User: How can a small helical binder cover a surface that mixes greasy side chains, charges and the polar backbone of a strand? The target is a CopG-like ribbon-helix-helix domain-containing protein from Cyanophyceae.

Target sequence: MALTTSTEMSKRTTIVLPDKIFADLEKWADEEGRPTANLAAFLVEQAVRAKYSSEYPKPESRTKD

Starting minibinder, 87 residues: SKSKLEILAEEVIELGKKIIDIALDVLAKSDDDDPEVTTIIATSAILVALAEHLLRKGVDSPSNIEILKKSREFLRMLYKKVEAKAQ

This is the structural model for those sequences.
Amino acid sequence: MALTTSTEMSKRTTIVLPDKIFADLEKWADEEGRPTANLAAFLVEQAVRAKYSSEYPKPESRTKD
Amino acid sequence: SKSKLEILAEEVIELGKKIIDIALDVLAKSDDDDPEVTTIIATSAILVALAEHLLRKGVDSPSNIEILKKSREFLRMLYKKVEAKAQ
């Protein structure tokens, strides 16, 4: 299963997920009352933005490995 | 002691974040945004977020365990792909 994410004034990218995992993402999006693509784009943006803020928003100080 | 759900979720999160680190380094060293690498980043980020979501809910069900196991297997495949791109 592939889902294209898109944000304002930005490049598009594709995510590729096994069907069962995609279904769980849809369930999560439904619980929050938002479209699946909207949730996916938000989650990807959060992960990338954390890197550019010169630190990851990690739960603890594990090594990056 | 950790539940099976917690162990699996933490493994998925750790592996996914490692993949993202490698993939972002690959993009930083490249002139072009390789779409395979951006897909690996996006996919890994979603799998990490799903694992974190399941960990937060704490429902130790066979369905949640299956999802985490499949996520781990998929990330292992993505790890091999991103390593190939890194070289």

Model: It has to bury nonpolar surface without crowding it or stranding polar groups. Every structure and binding outcome here is computed rather than measured. The starting design, our current lead, lays helix 2 across the target's strand and helices, with helices 1 and 3 adding contacts.

User: How would D21S+F74Y change the interaction with the target?

Model: It is predicted to weaken it. In the lead, D21 on helix 1 forms a salt bridge with target K51, and F74 on helix 3 rests on target V16 and P18. The candidate has no reliable modelled placement, and either the lost charge or the added ring hydroxyl could be responsible.

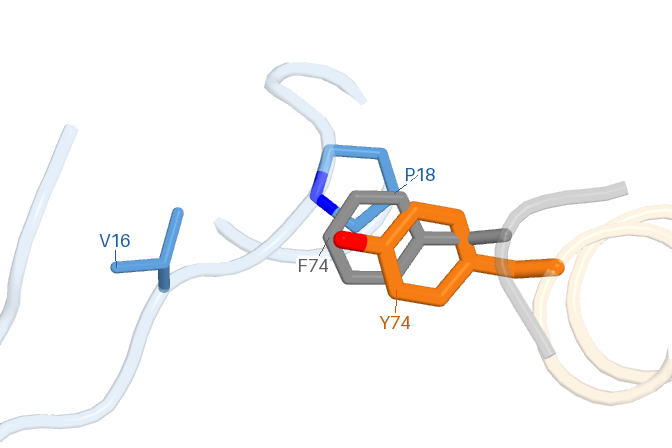
F74Y beside target V16 and P18, with the old side chain gray, the new one orange and target residues blue. Each close-up shows one of several predicted models, with close polar atoms joined by dashes; the discussion ignores those that don't recur across predictions.

User: Is K57M likely to gain or lose affinity?

Model: It is predicted to lose affinity. K57 on helix 2 only grazes target E31, and the methionine candidate cannot be placed with confidence. Removing a positive charge near that carboxylate may cost some attraction.

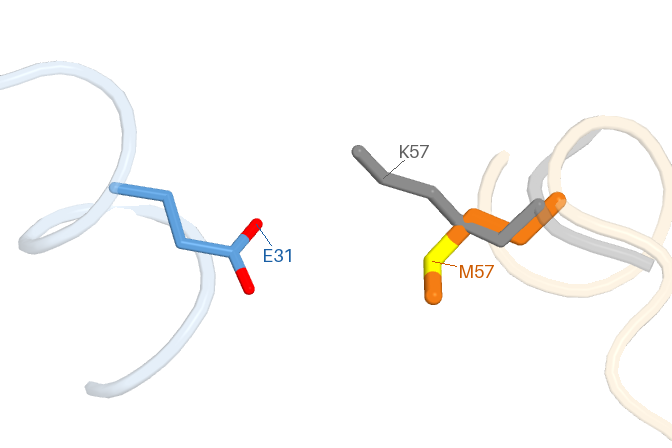
K57M laid onto the earlier design's pose, near target E31.

User: Is F74I predicted to improve on the current lead?

Model: No, it is a step backward, and its binding geometry is uncertain. Isoleucine keeps the position greasy, so the flat ring's shape or reach probably matters against target V16 and P18.

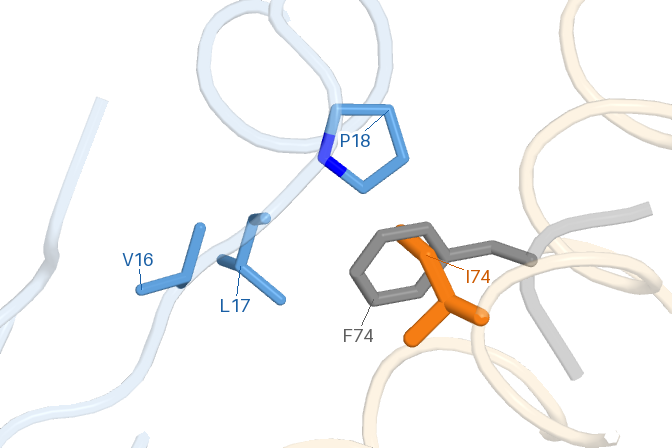
F74I with target V16, L17 and P18.

User: Does K17E+F74T outperform the current lead?

Model: No, it is expected to underperform, and no dependable complex emerges. K17 on helix 1 has no stable target partner, while threonine removes the ring covering target V16 and P18. That echoes F74I, though the charge reversal may contribute.

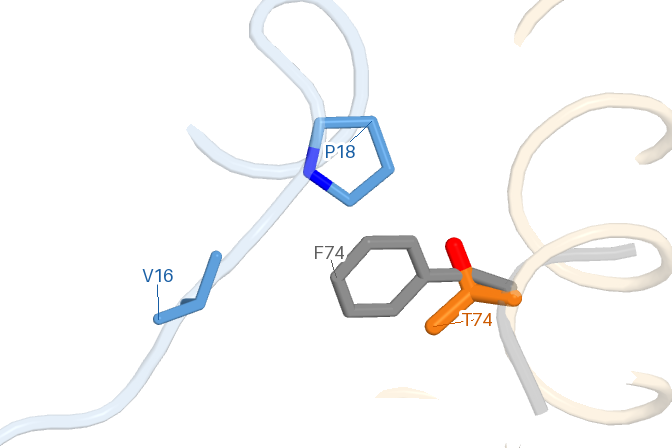
F74T with target V16 and P18.

User: What would D21W+T43S do to the interaction?

Model: It is predicted to strengthen it, making this the current lead. W21 trades the salt bridge to target K51 for packing against target K58 and P59. On helix 2, S43 keeps threonine's hydrogen bond to the target V16 backbone. Binder K17, K18 and T39 gain contacts with target Y56, P59 and V16, respectively. Broader coverage may help, but neither swap is isolated.

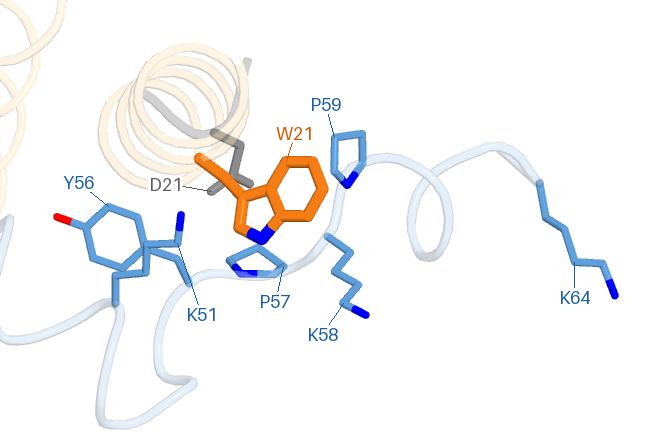
D21W among target K51, Y56, P57, K58 and P59.

User: Would A49V+R56W gain or lose affinity?

Model: It is expected to lose a great deal. On helix 2, A49 nestles against target W28 and L43, while R56 just brushes that tryptophan. Both swaps add bulk, so crowding is plausible, but there is no trustworthy pose to confirm it.

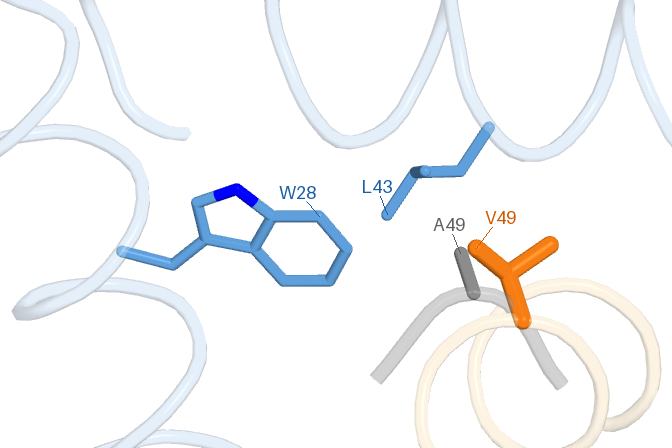
A49V with target W28 and L43.

User: Is A42S+A49W an improvement on the current lead?

Model: No, it is a large predicted step backward, with no convincing bound arrangement. A42 on helix 2 sits against target I15 and V44, where a hydroxyl may lack a partner. Tryptophan may also overfill the space by target W28 and L43. Their effects cannot be separated.

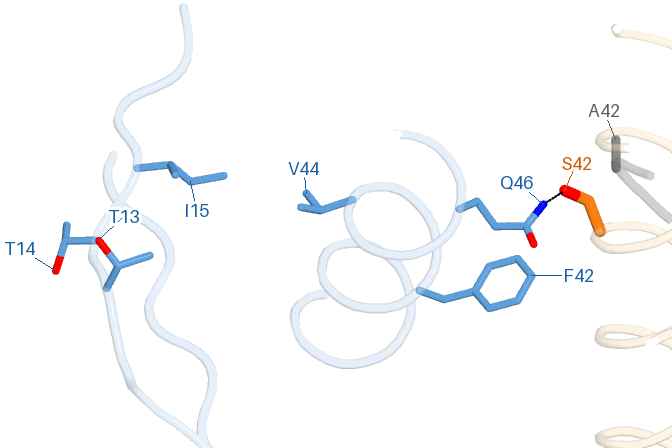
A42S with nearby target residues, including I15 and V44.

User: Does I67T bind better than the current lead?

Model: Yes, far better in the prediction, and it becomes the lead. I67 on helix 3 leans on target D24. Threonine keeps that contact, packs against target I21, and hydrogen-bonds to target K20 and D24. Binder S63 also gains a hydrogen bond to target K20, and binder L50 meets target D24. The hydroxyl apparently suits these charged neighbours better than pure hydrocarbon does.

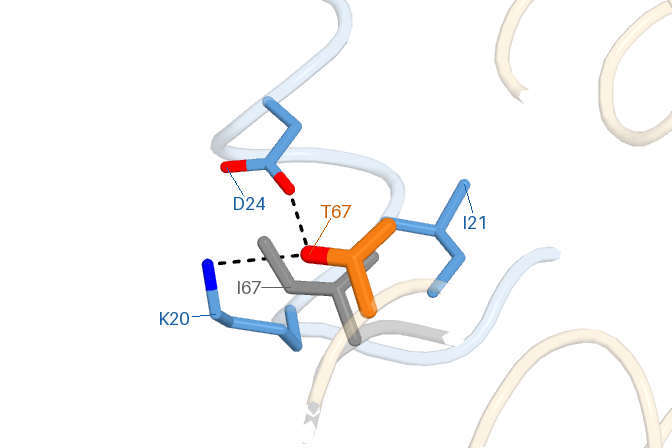
I67T with target K20, I21 and D24.

User: How would T39Y+I46L affect binding?

Model: It is predicted to weaken it sharply. On helix 2, Y39 moves a backbone hydrogen bond from target T14 to V16 and lies against target I15. L46 keeps most of isoleucine's hydrophobic partners but loses target L17. New helix 1 contacts do not compensate. The central fit may be disturbed by either swap.

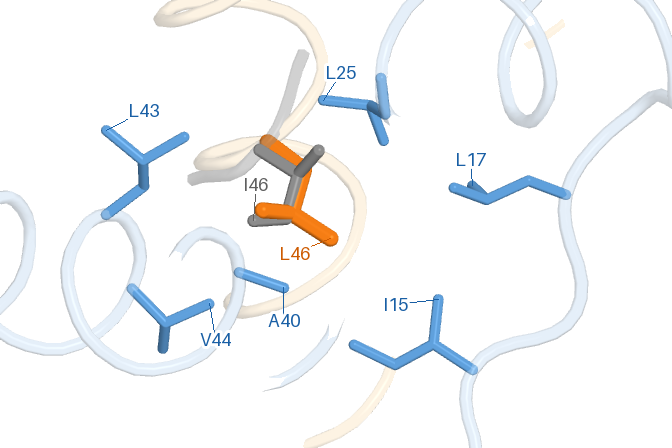
I46L among target I15, L17, L25, A40, L43 and V44.

User: Is V26S+T39I likely to gain or lose affinity?

Model: Likely neither; predicted affinity holds and the lead stays. Binder position 26 on helix 1 has no lasting contact either way. I39 loses the hydrogen bond to the target T14 backbone and only skims the strand. Binder I46 loses target I15 while helix 1 gains target Y56 and K58, so the changes may offset each other.

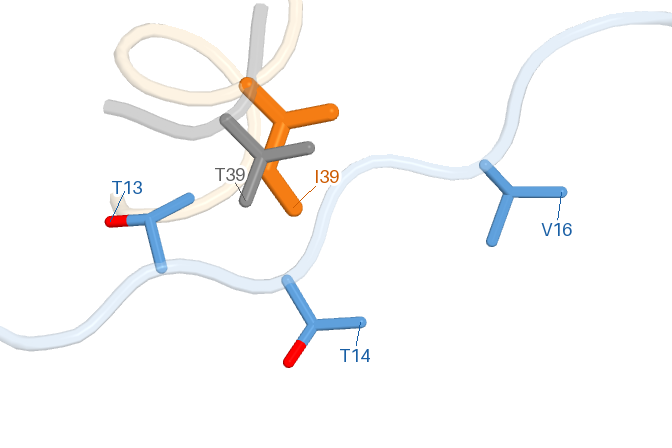
T39I with target T13, T14 and V16.

User: Does T38I+E83K improve on the current lead?

Model: No, it is a computed step backward. Binder position 38 on helix 2 grazes target T13 with either side chain, and position 83 on helix 3 has no steady partner before or after. The contacts leave this unexplained.

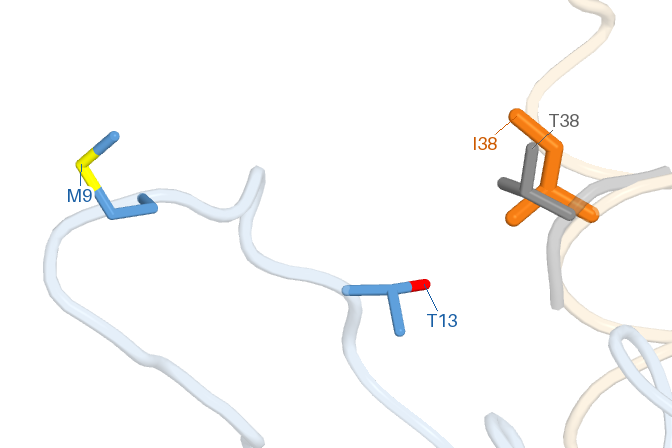
T38I with target M9 and T13.

User: Does L50F outperform the current lead?

Model: No, it is predicted to underperform badly. L50 on helix 2 fits against target I21, D24 and W28. Phenylalanine adds target L25, and helix 1 gains contacts, but binder K57 loses a salt bridge to target E31. The larger ring may shift the helix, so touching more need not mean fitting better.

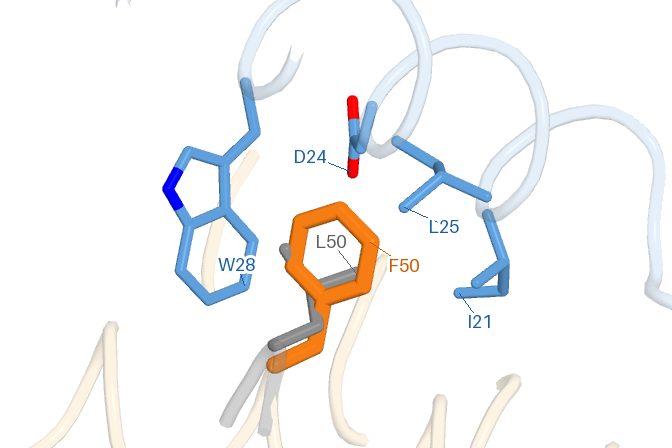
L50F among target I21, D24, L25 and W28.

User: How would I41Y change the interaction?

Model: The prediction is for little change, so the lead stays. Tyrosine on helix 2 turns a glancing touch with target V48 into packing, and helix 1 picks up target Y56 and K58. These additions bring no evident benefit.

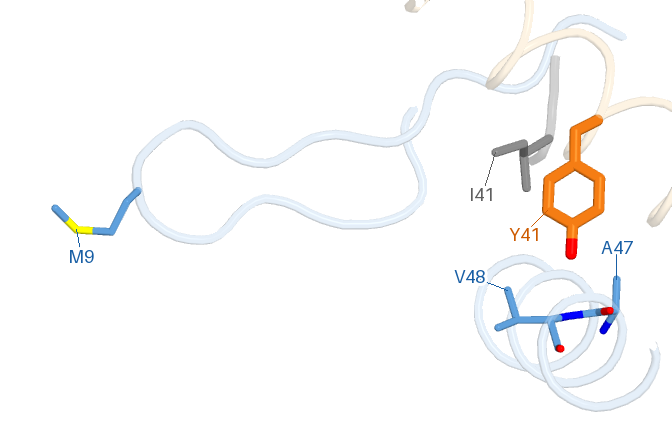
I41Y with target M9, A47 and V48.

User: Should K18E gain or lose affinity?

Model: Neither is expected, and the swap is not kept. Neither side chain holds a target contact from this helix 1 position, which may be why reversing the charge is tolerated.

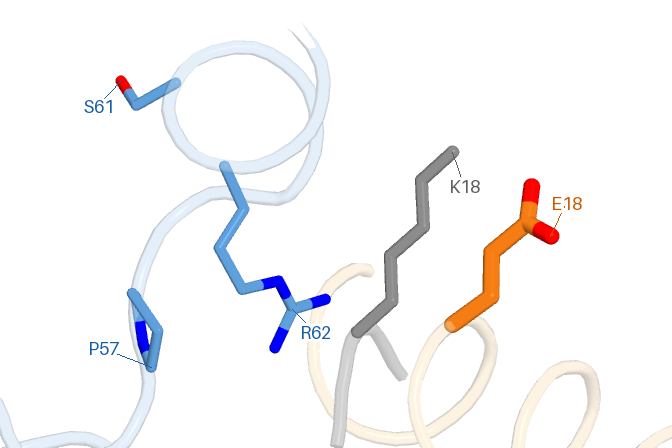
K18E with target P57, S61 and R62.

User: Is T38I alone an improvement?

Model: No, it is a predicted step backward, so the earlier loss does not require E83K. Both side chains merely brush target T13. Threonine hydrogen-bonds to that residue in the starting design, hinting at a use for its hydroxyl, but the lead's contacts give no clear cause.

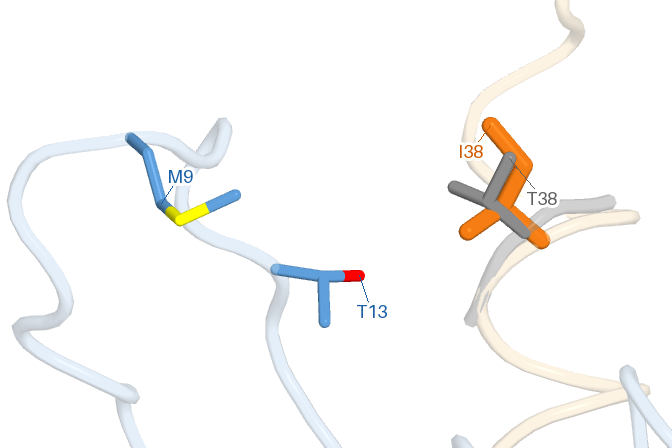
The single swap T38I near target M9 and T13.

User: Does I20F outperform the current lead?

Model: Yes, it is modelled to bind better and takes the lead. I20 on helix 1 has no consistent contact, whereas phenylalanine reaches target A47, V48 and Y56. Covering that nonpolar patch seems to outweigh losses elsewhere: binder S43 gives up its hydrogen bond to target V16, and binder I46 and F74 lose packing on target L17 and V16, respectively.

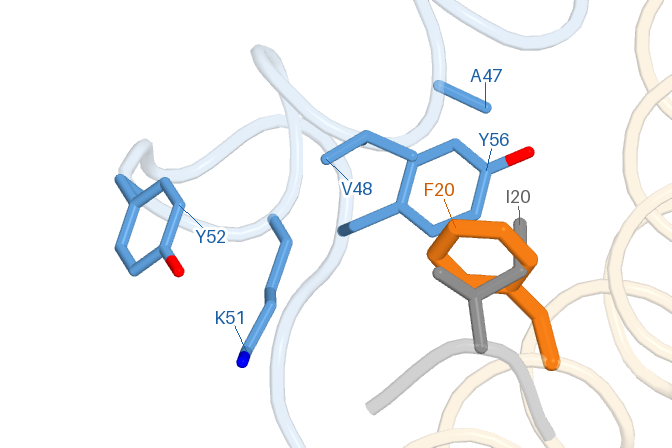
I20F among target A47, V48, K51, Y52 and Y56.

User: What would W21D+K70I do to binding?

Model: It is predicted to strengthen it, and both swaps carry forward. D21 restores the salt bridge to target K51, giving up tryptophan's packing and backbone hydrogen bonds along target Y56 to P59. On helix 3, K70 touches target K20, while I70 also covers target P18 and I21. Binder L50 regains target I21. Replacing a positive charge beside a lysine with hydrocarbon plausibly helps, though neither swap can be credited alone.

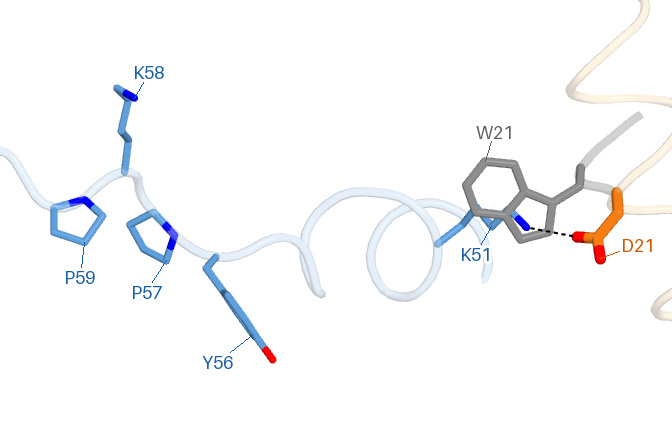
W21D with target K51 and Y56 through P59.

User: Is S43Y+H53Y likely to gain or lose affinity?

Model: Likely neither; computed affinity holds, so the lead is unchanged. Where S43 skims target I15, V16 and L17, Y43 packs against them and hydrogen-bonds to the V16 backbone. Farther along helix 2, Y53 keeps histidine's contact with target W28 and adds a hydrogen bond to target E31. Binder T39, A42 and L50 lose contacts with target T14, V44 and I21, respectively, perhaps cancelling the gains.

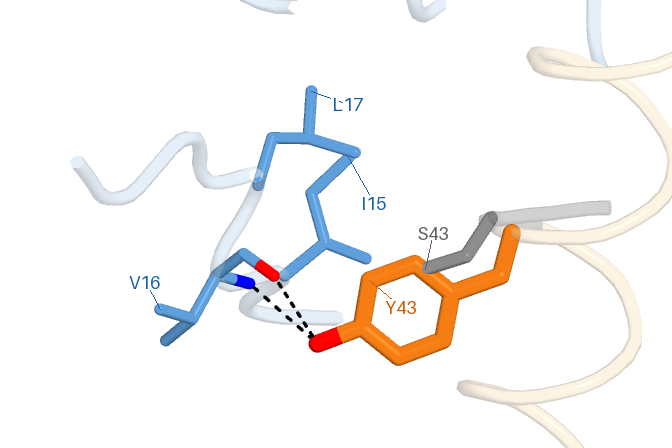
S43Y with target I15, V16 and L17.

User: Which design ranks best overall?

Model: The one carrying I20F+T43S+I67T+K70I, with position 21 back at aspartate. It is predicted to bind far better than the start, with a confidently modelled interface.

Its sequence: SKSKLEILAEEVIELGKKIFDIALDVLAKSDDDDPEVTTIIASSAILVALAEHLLRKGVDSPSNIETLKISREFLRMLYKKVEAKAQ

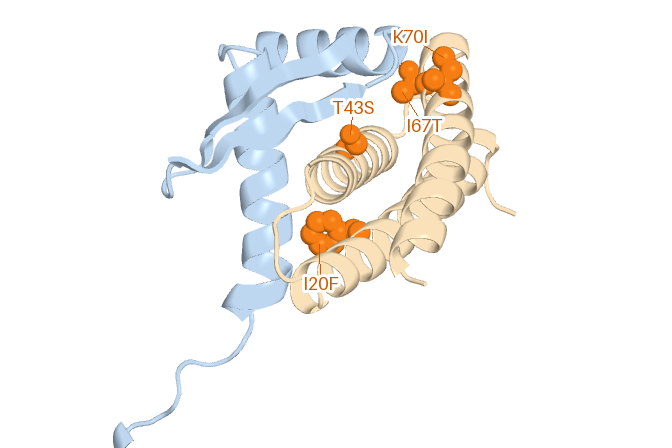
The final complex, with the target pale blue, the binder pale orange and side chains that differ from the start as orange spheres.

User: What does this target want from a binder?

Model: The predictions favor a closely fitted hydrophobic face on helix 2. Small A42, A45 and A49 and aliphatic I46, L47 and L50 cover target I15, I21, L25, W28, A40, L43 and V44. On helix 1, they favor aromatic F20 against target A47 and V48. On helix 3, they favor a small hydroxyl-bearing side chain, T67, beside target K20 and D24, and the F74 ring on target P18. Nonpolar I70 fits nearby, though its support comes from a paired swap.

Around that core, binder D21, D33 and K57 form modelled salt bridges with target K51, K11 and E31, respectively. The predictions argue against K57M, T38I, L50F and replacing F74. Enlarging A49 and making T39Y+I46L also look risky, on the evidence of paired swaps only. Extra bulk at binder positions 41, 43 and 53 brings no clear gain. Overall, the predictions favor keeping the centre compact, covering nonpolar patches on its flanks and giving the target's charged groups polar partners.